The site on this YbaB/EbfC family nucleoid-associated protein from Nocardia poses a problem of mixed chemistry. Nonpolar side chains from helices, a strand and loops lie among charged and polar groups, and a binder must shield the former from water without leaving the latter buried and unpaired. The binder here is a 70-residue minibinder with three helices, and each design adds mutations to the best design so far. All structures and binding outcomes are computed predictions, and none has been measured.

Target sequence: MGDVARQQEEFERELIQVQRRIDRVVEECRTEEYRESSPDGLASVRVGGTGEVLDITLPRGFGDLNRPSWALGDDIDAAAGAIVAAVNAARSRAAEVAAQRFSEEFPVGEGFRG

Starting binder sequence: GNKKERLKELEAKVPEKLGAAIKRFTEKEVAKIFVEFLKRVKKIDPEKFEEILELVKKRFPDHPEVFKEL

A model of the two together, with the target as the first chain:
């Protein structure tokens, strides 16, 4: 009778502690920033540790409206490709660091032991 | 038993969920960047805006919702 209630309370405390540790690691990841440039140099990005795009820098002259529409289309396509490449590189690094942080927080074995 | 399994499931899914969330937002976020560019074009040259809008919509066909701001 008391043993079952005690085991249930211990389990609930374990769940709360796991959730708190997860939240802390997620918050640590969220405060990280990763900067990457595309290979062609058209785009540089800053991405947070949870994948949010924080900033994008394009070349000076991007969006020059005096150019014909077909040249602007090429600019859009090149910039989109560059941004995707830079963001994917930054997000890959963010994911790698997140995996490392969770491995450090939850070492092999039981999830509640440090 | 069942309690330990639920805890292990929670621990095992967090890194995977975070990585999946990161990957899912790439195209939408890029499309939003071009929406901000289009807002500037609309103020400067409405004829060019219409031409460029169609080019951007073609490039990001899976995210029509981001263009509602225009």
């Amino acid at each position: 009778m008391g043993d079952v209630a005690r085991q249930q309370e211990e389990f609930e405390r374990e769940l709360i502690q796991v959730q708190r540790r997860i939240d802390r690691v997620v918050e640590e990841c969220r405060t990280e920033e990763y900067r990457e440039s595309s290979p062609d140099g058209l785009a540089s990005v800053r991405v947070g540790g949870t994948g949010e795009v924080l900033d994008i820098t394009l070349p000076r002259g991007f969006g020059d409206l005096n150019r014909p529409s077909w040249a602007l289309g090429d600019d859009i396509d090149a910039a989109a490709g560059a941004i995707v490449a830079a963001v994917n590189a930054a997000r890959s690094r963010a994911a790698e660091v997140a995996a490392q942080r969770f491995s450090e927080e939850f070492p092999v074995g039981e999830g509640f032991r440090g | 038993g069942n309690k330990k399994e639920r805890l292990k499931e929670l621990e095992a899914k967090v890194p995977e969920k975070l990585g999946a969330a990161i990957k899912r937002f790439t195209e939408k976020e890029v499309a939003k960047i071009f929406v901000e560019f289009l807002k500037r074009v609309k103020k400067i040259d409405p004829e060019k805006f219409e031409e460029i809008l169609e080019l951007v919509k073609k490039r990001f066909p899976d995210h029509p919702e981001v263009f509602k701001e225009l």

Design 1 makes the mutations R6Y and K48A. In the starting binder, R6 in helix 1 rests against target F11, and K48 in helix 3 hydrogen-bonds to the backbone of target R67. The design is predicted to bind worse and is set aside. It cannot be placed reliably on the target, so its contacts are unknown. Losing the lysine's hydrogen bond may contribute, but the two mutations cannot be separated.

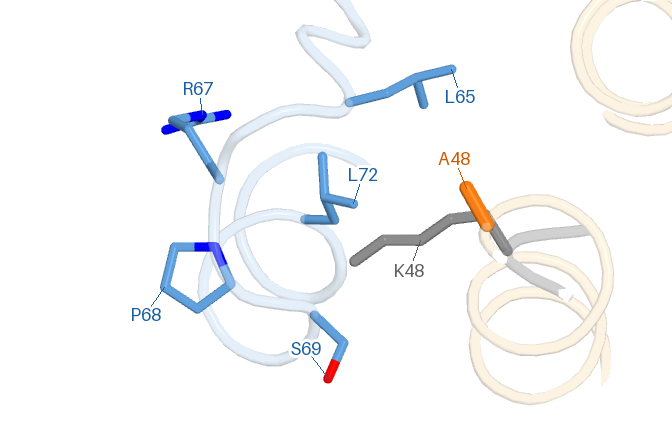
K48A, with the old side chain in gray, the new one in orange, and target L65, R67, P68, S69 and L72 in blue. These views use one predicted model apiece and draw its polar contacts as dashes; the discussion ignores those that don't recur across predictions.

Design 2 introduces V14I in the loop after helix 1, where the valine touches target I22 and F102. It comes out ahead in the prediction and becomes the best design so far. The isoleucine keeps both partners and reaches target F112, suggesting that its extra carbon covers more of this nonpolar patch. Binder R6 and K17 also gain salt bridges to target E12 and D23, respectively, although helix 2 loses some contacts.

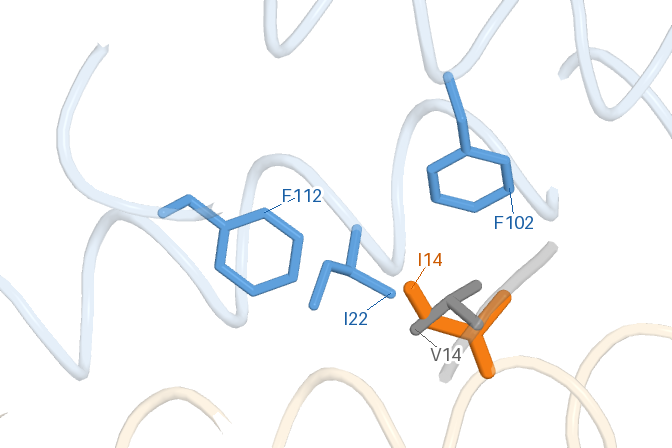
V14I beside target I22, F102 and F112.

Design 3 combines E27N and R59W. Binder E27 in helix 2 only grazes target V84, while R59 in helix 3 lies against target I76 and forms a salt bridge with D77. The predicted effect is strongly negative, and neither mutation is kept. No dependable binding mode emerges. Tryptophan's bulk and its inability to pair with a charge are plausible causes, though E27N may share responsibility.

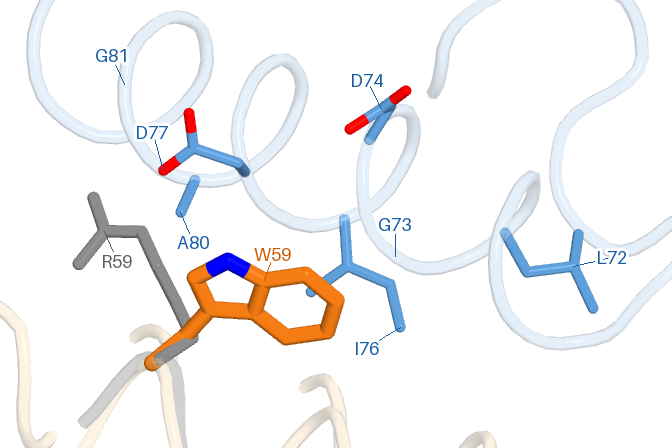
R59W with target G73, I76, D77 and A80.

Design 4 tests E11M in helix 1, where the glutamate contacts target F112. Predicted binding is essentially unchanged, so E11 stays. The methionine touches both target F106 and F112, but binder I14 loses F112 and binder K3 loses a salt bridge to target E14. The gain and the losses may cancel.

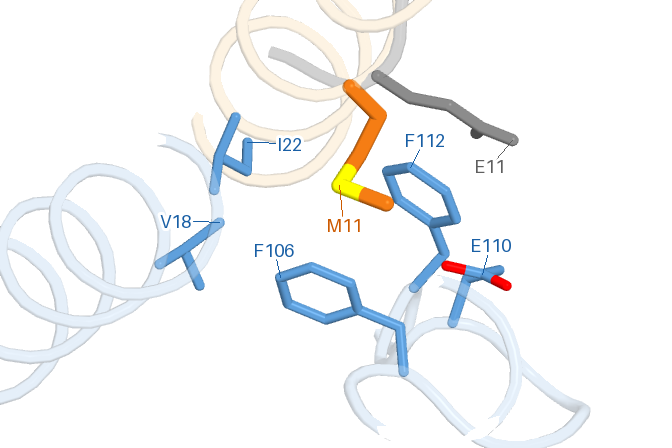
E11M near target F106, E110 and F112.

Design 5 carries R6N, L7F, E11I and V30I. Binder R6 touches target F11 and L15 and pairs with E12; binder L7 meets target L15, V18 and F112; binder E11 also meets F112; and binder V30 faces target A80 and V84. The design comes out far behind in the prediction and is dropped. N6 retains only F11, F7 trades L15 for G111, I11 moves to F106, and I30 keeps the valine's partners. The lost salt bridge and L15 contacts may matter, but no single mutation can be blamed.

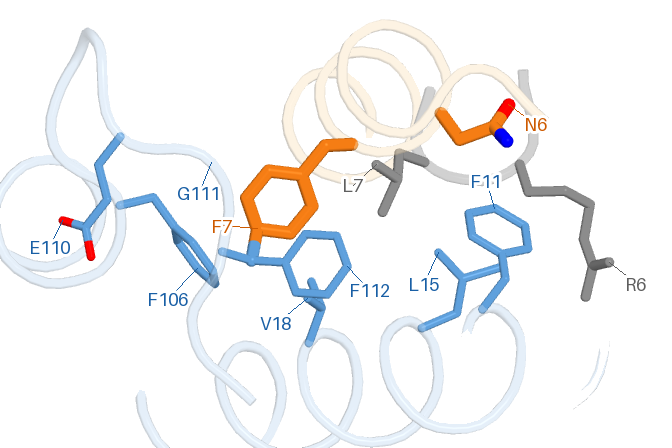
L7F and R6N with target F11, L15, V18, G111 and F112.

Design 6 makes K17P in the loop before helix 2. The lysine lies along target I22 and V26 and forms a salt bridge with D23. This design is predicted to bind far worse, so K17 remains. The proline finds no lasting partner, and nearby binder A20 loses its backbone hydrogen bond to target T50. Proline probably costs both the charge pair and the loop shape that supports that bond.

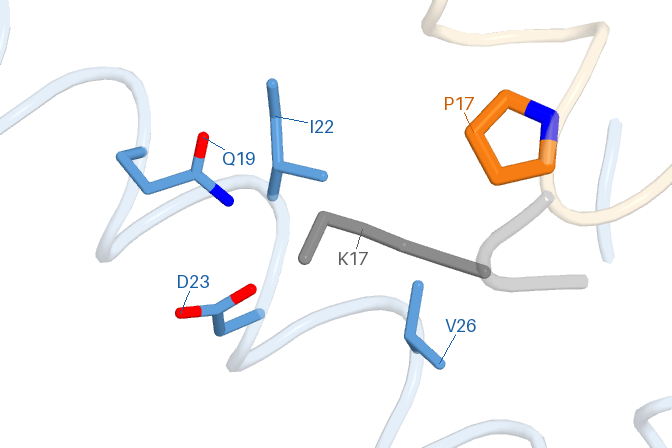
K17P with target Q19, I22, D23 and V26.

Design 7 pairs V30A with I33F in helix 2, where V30 contacts target A80 and V84 and I33 contacts target I56. The predicted effect is positive, and both mutations join V14I. F33 spans target I56, L58 and I83, while A30 only brushes V84. Binder F25, F34 and F37 gain contacts too. The ring likely fills a broad nonpolar surface, and the smaller alanine may help the helix settle against it.

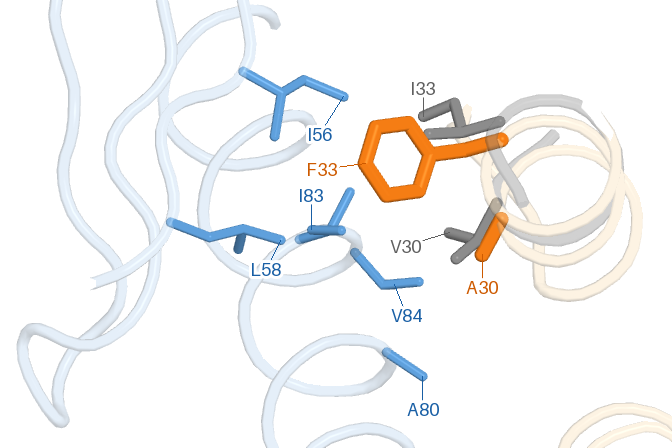
I33F and V30A with target I56, L58, A80, I83 and V84.

Design 8 introduces I22A and T26A, also in helix 2. Binder I22 by now has no consistent target partner, and T26 makes only marginal contact with target V84. The design is predicted to bind better and becomes the best design so far. The binder shifts, with A26 against target V84 and V87 and A22 just reaching N88. Binder E27, E29 and A30 gain contacts as helix 1 loses some. Small side chains may let helix 2 sit closer, although neither mutation is tested alone.

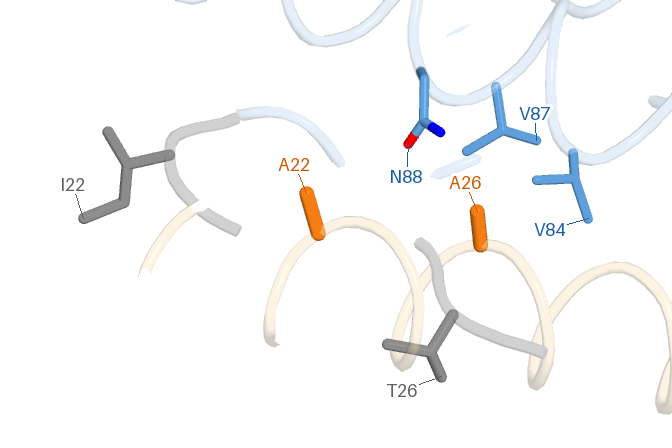
T26A and I22A beside target V84, V87 and N88.

Design 9 makes F33L and L55W. Binder F33 covers target I56, L58 and I83, and L55 in helix 3 sits against target L72, G73 and I76. The pair comes out far behind in the prediction and is discarded. In a shifted pose, L33 keeps only L58 and W55 only G73. Leucine may be too small for the first site and tryptophan too large for the second.

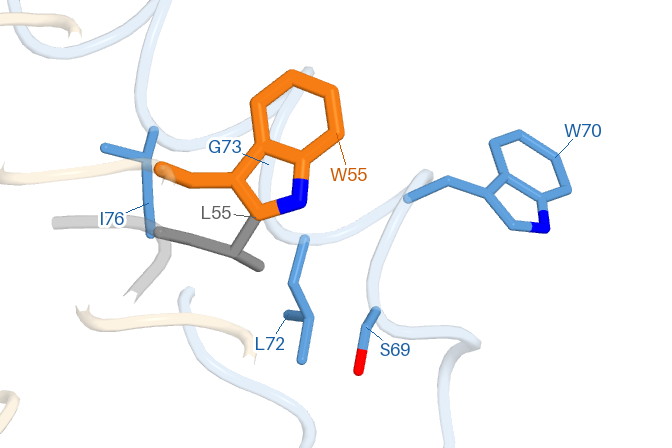
L55W with target S69, W70, L72, G73 and I76.

Design 10 applies F33I alone, replacing the ring that touches target I56, L58 and I83 with the original residue. The predicted effect is negative, and F33 is retained. Isoleucine reaches I56 and I83 but misses L58. This comparison isolates a benefit of phenylalanine, most likely its ability to bridge the whole patch.

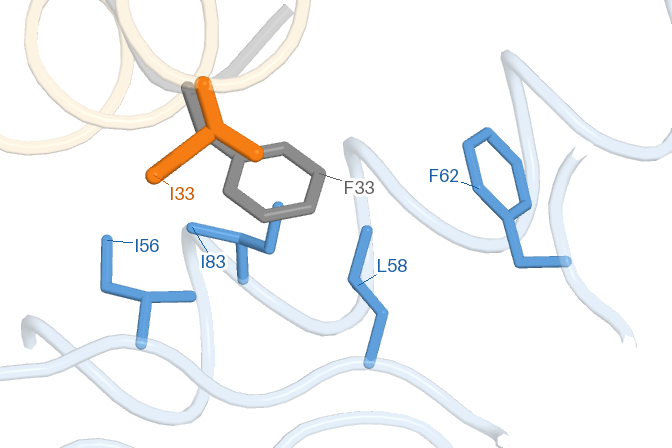
F33I with target I56, L58, F62 and I83.

Design 11 combines E29W and R59Q. In the best design so far, E29 touches target V53 and R59 touches target A80. The design is predicted to bind worse and is not kept. W29 still contacts only V53, Q59 lies against target D77, and binder K48 loses its hydrogen bond to the target R67 backbone. That loss, or the removal of positive charge near D77, could account for the result.

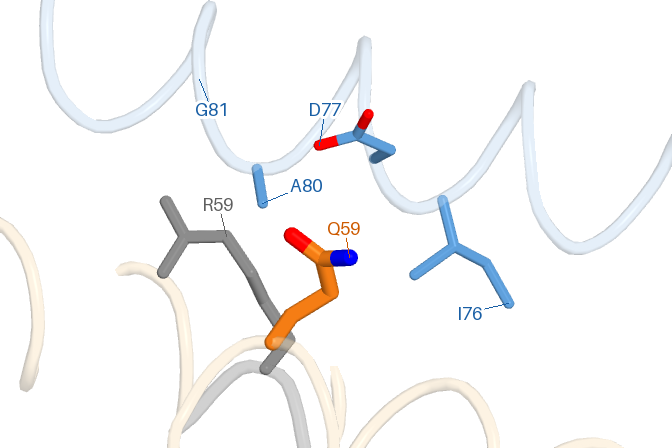
R59Q near target I76, D77, A80 and G81.

Design 12 tests A22Y with I52A. Binder A22 skims target N88, and I52 in helix 3 contacts target L72. It comes out behind in the prediction, and both mutations are dropped. Y22 reaches target T50 and G51, but the binder moves and its F25 loses target V53, V87 and R91. A52 hardly reaches L72 and I76. Displacement of F25 and thinner packing along helix 3 are both possible causes.

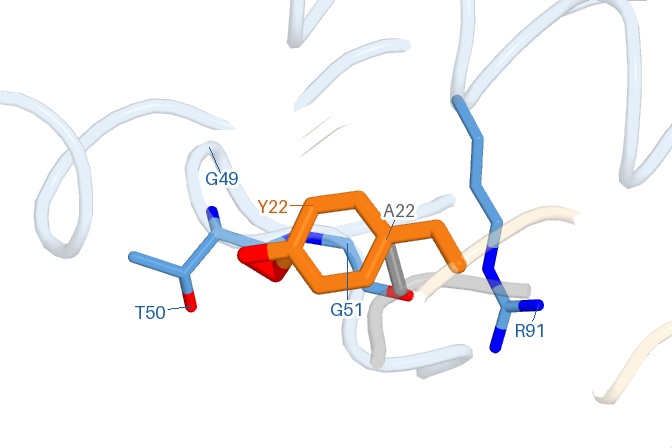
A22Y with target G49, T50, G51 and R91, the old binder laid onto the new pose.

Design 13 makes E29V and E51D. Binder E29 rests on target V53, and E51 hydrogen-bonds to target S69. The predicted effect is negative, so both glutamates stay. The pose shifts, yet V29 and D51 preserve those same interactions, and the contacts do not explain the result.

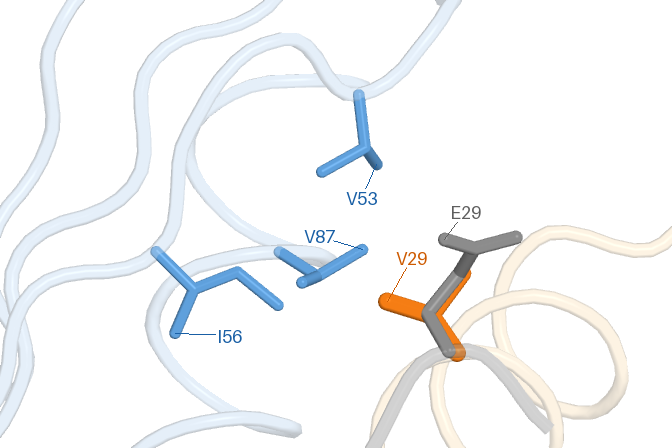
E29V with target V53, I56 and V87.

Design 14 introduces F25K and F37V in helix 2. F25 contacts target V53, V87 and R91, while F37 contacts target F62 and G63. The design is predicted to bind far worse and is set aside. Its position on the target is too uncertain to assign contacts. Removing both rings presumably sacrifices much nonpolar burial, and K25 could also be repelled by R91.

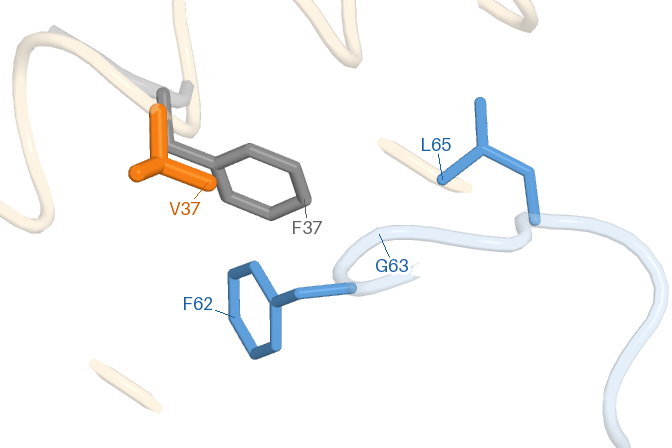
F37V with target F62, G63 and L65, the variant laid onto the earlier design's pose.

Design 15 pairs A22L with F33L, changing the alanine at the edge of target N88 and the ring over target I56, L58 and I83. It falls far behind in the prediction and is discarded. No reliable complex is obtained. The result fits the earlier preference for F33, although added bulk at binder position 22 may also contribute.

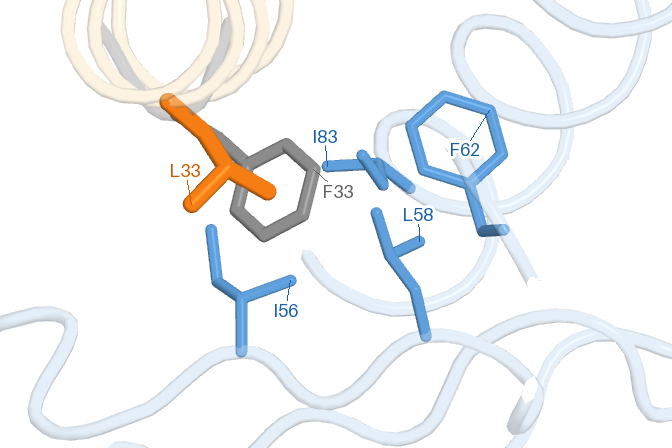
F33L beside target I56, L58, F62 and I83.

Design 16 makes K13L at the end of helix 1, where the lysine has no persistent target contact. It comes out about level in the prediction, leaving the best design so far in place. The leucine also finds no regular partner, which probably explains the lack of effect.

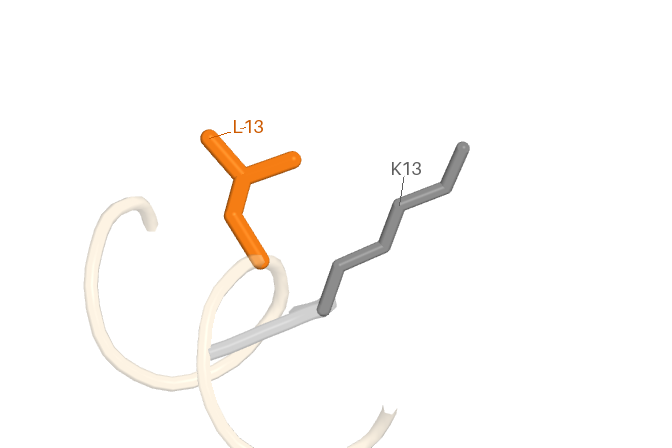
K13L, the old binder laid onto the new pose, with no target residue close enough to draw.

Design 17 combines K23M and F34W in helix 2. K23 lightly touches target N88, and F34 sits among target F62, I76, A79 and A80. The predicted effect is strongly negative, and the design is not kept. M23 reaches target V84, but W34 loses A80, binder F37 loses F62, and binder L55 loses target L72 and G73. The larger ring may push its neighbours off the surface.

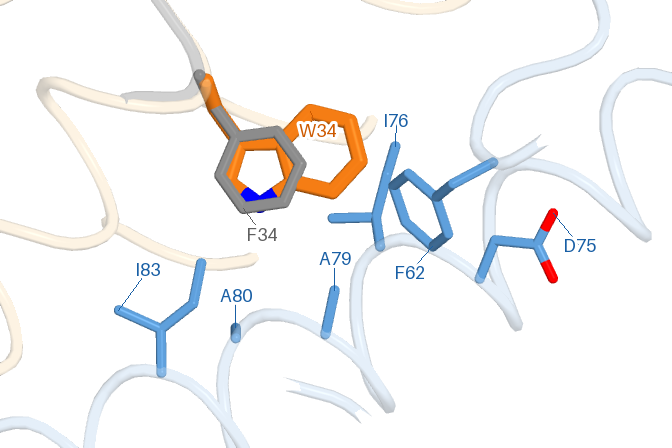
F34W among target F62, I76, A79, A80 and I83.

Design 18 carries K4F, K13L, K23M and R40Q. Binder K23 grazes target N88, and the other three residues have no stable target contact. The design is predicted to bind better, and all four mutations are kept. In a shifted pose, L13 meets target T50, M23 meets target V84 and binder L10 gains target F102, while binder F34 and F37 give up some contacts. F4 and Q40 remain without partners. The new nonpolar contacts may supply the gain, but K13L alone is neutral and no mutation can be credited individually. The presence of K23M here points to F34W as the likelier liability in design 17.

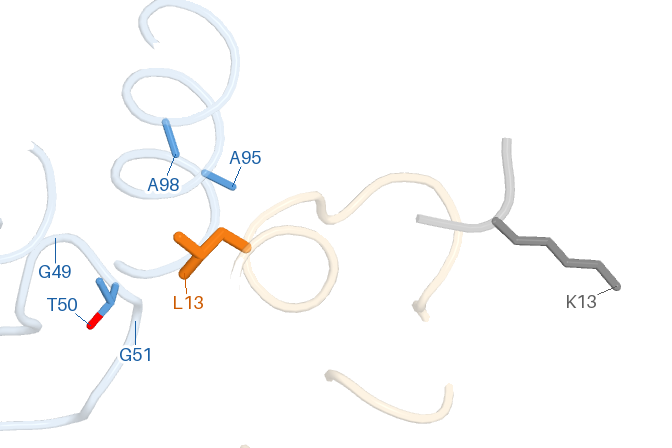
K13L with target G49, T50, G51, A95 and A98, the old binder laid onto the new pose.

Design 18 is the best overall. It has a confidently modelled interface and is predicted to bind far better than the starting binder, from which it differs by K4F, K13L, V14I, I22A, K23M, T26A, V30A, I33F and R40Q.

Final binder sequence: GNKFERLKELEALIPEKLGAAAMRFAEKEAAKFFVEFLKQVKKIDPEKFEEILELVKKRFPDHPEVFKEL

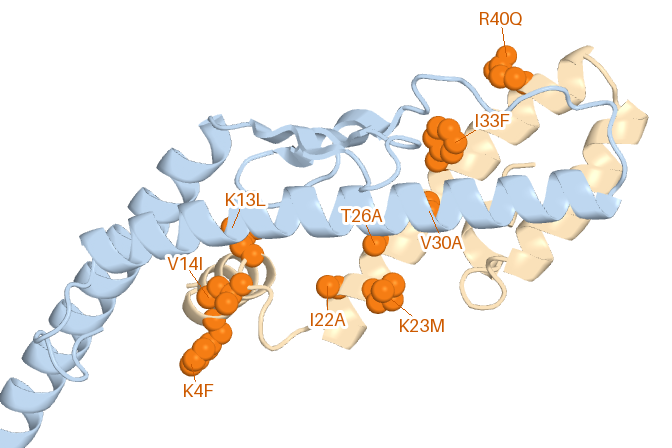
The final complex, with the target in pale blue, the binder in pale orange, and side chains that differ from the start as orange spheres.

The predictions favor a binder whose helix 2 combines aromatic rings with small side chains. Phenylalanine at binder position 33, spanning target I56, L58 and I83, has the most direct support. Binder F25, F34 and F37 extend this nonpolar face over target V53, V87, I76, A80 and F62. Alanine is favored at binder positions 22, 26 and 30, with the latter two facing target I83, V84 and V87, though this evidence comes from paired mutations. On helix 3, the favored designs keep aliphatic I52, L55 and V56 against the target surface from L65 to I76. They also keep polar partners around it: K48 for the target loop backbone, E51 for target S69 and R59 for target D77. In the binder's first loop, single mutations favor isoleucine over valine at 14 and lysine over proline at 17, although neither residue keeps a direct contact in the final pose. Nonpolar L13 and M23 are favored as part of a combination.

The predictions argue most directly against proline at binder position 17 and an aliphatic residue at 33. With less certainty, because these mutations come in groups, they also disfavor tryptophan at 34, 55 or 59, bulky residues at 22, replacing E29 or R59, and removing the rings at 25 and 37.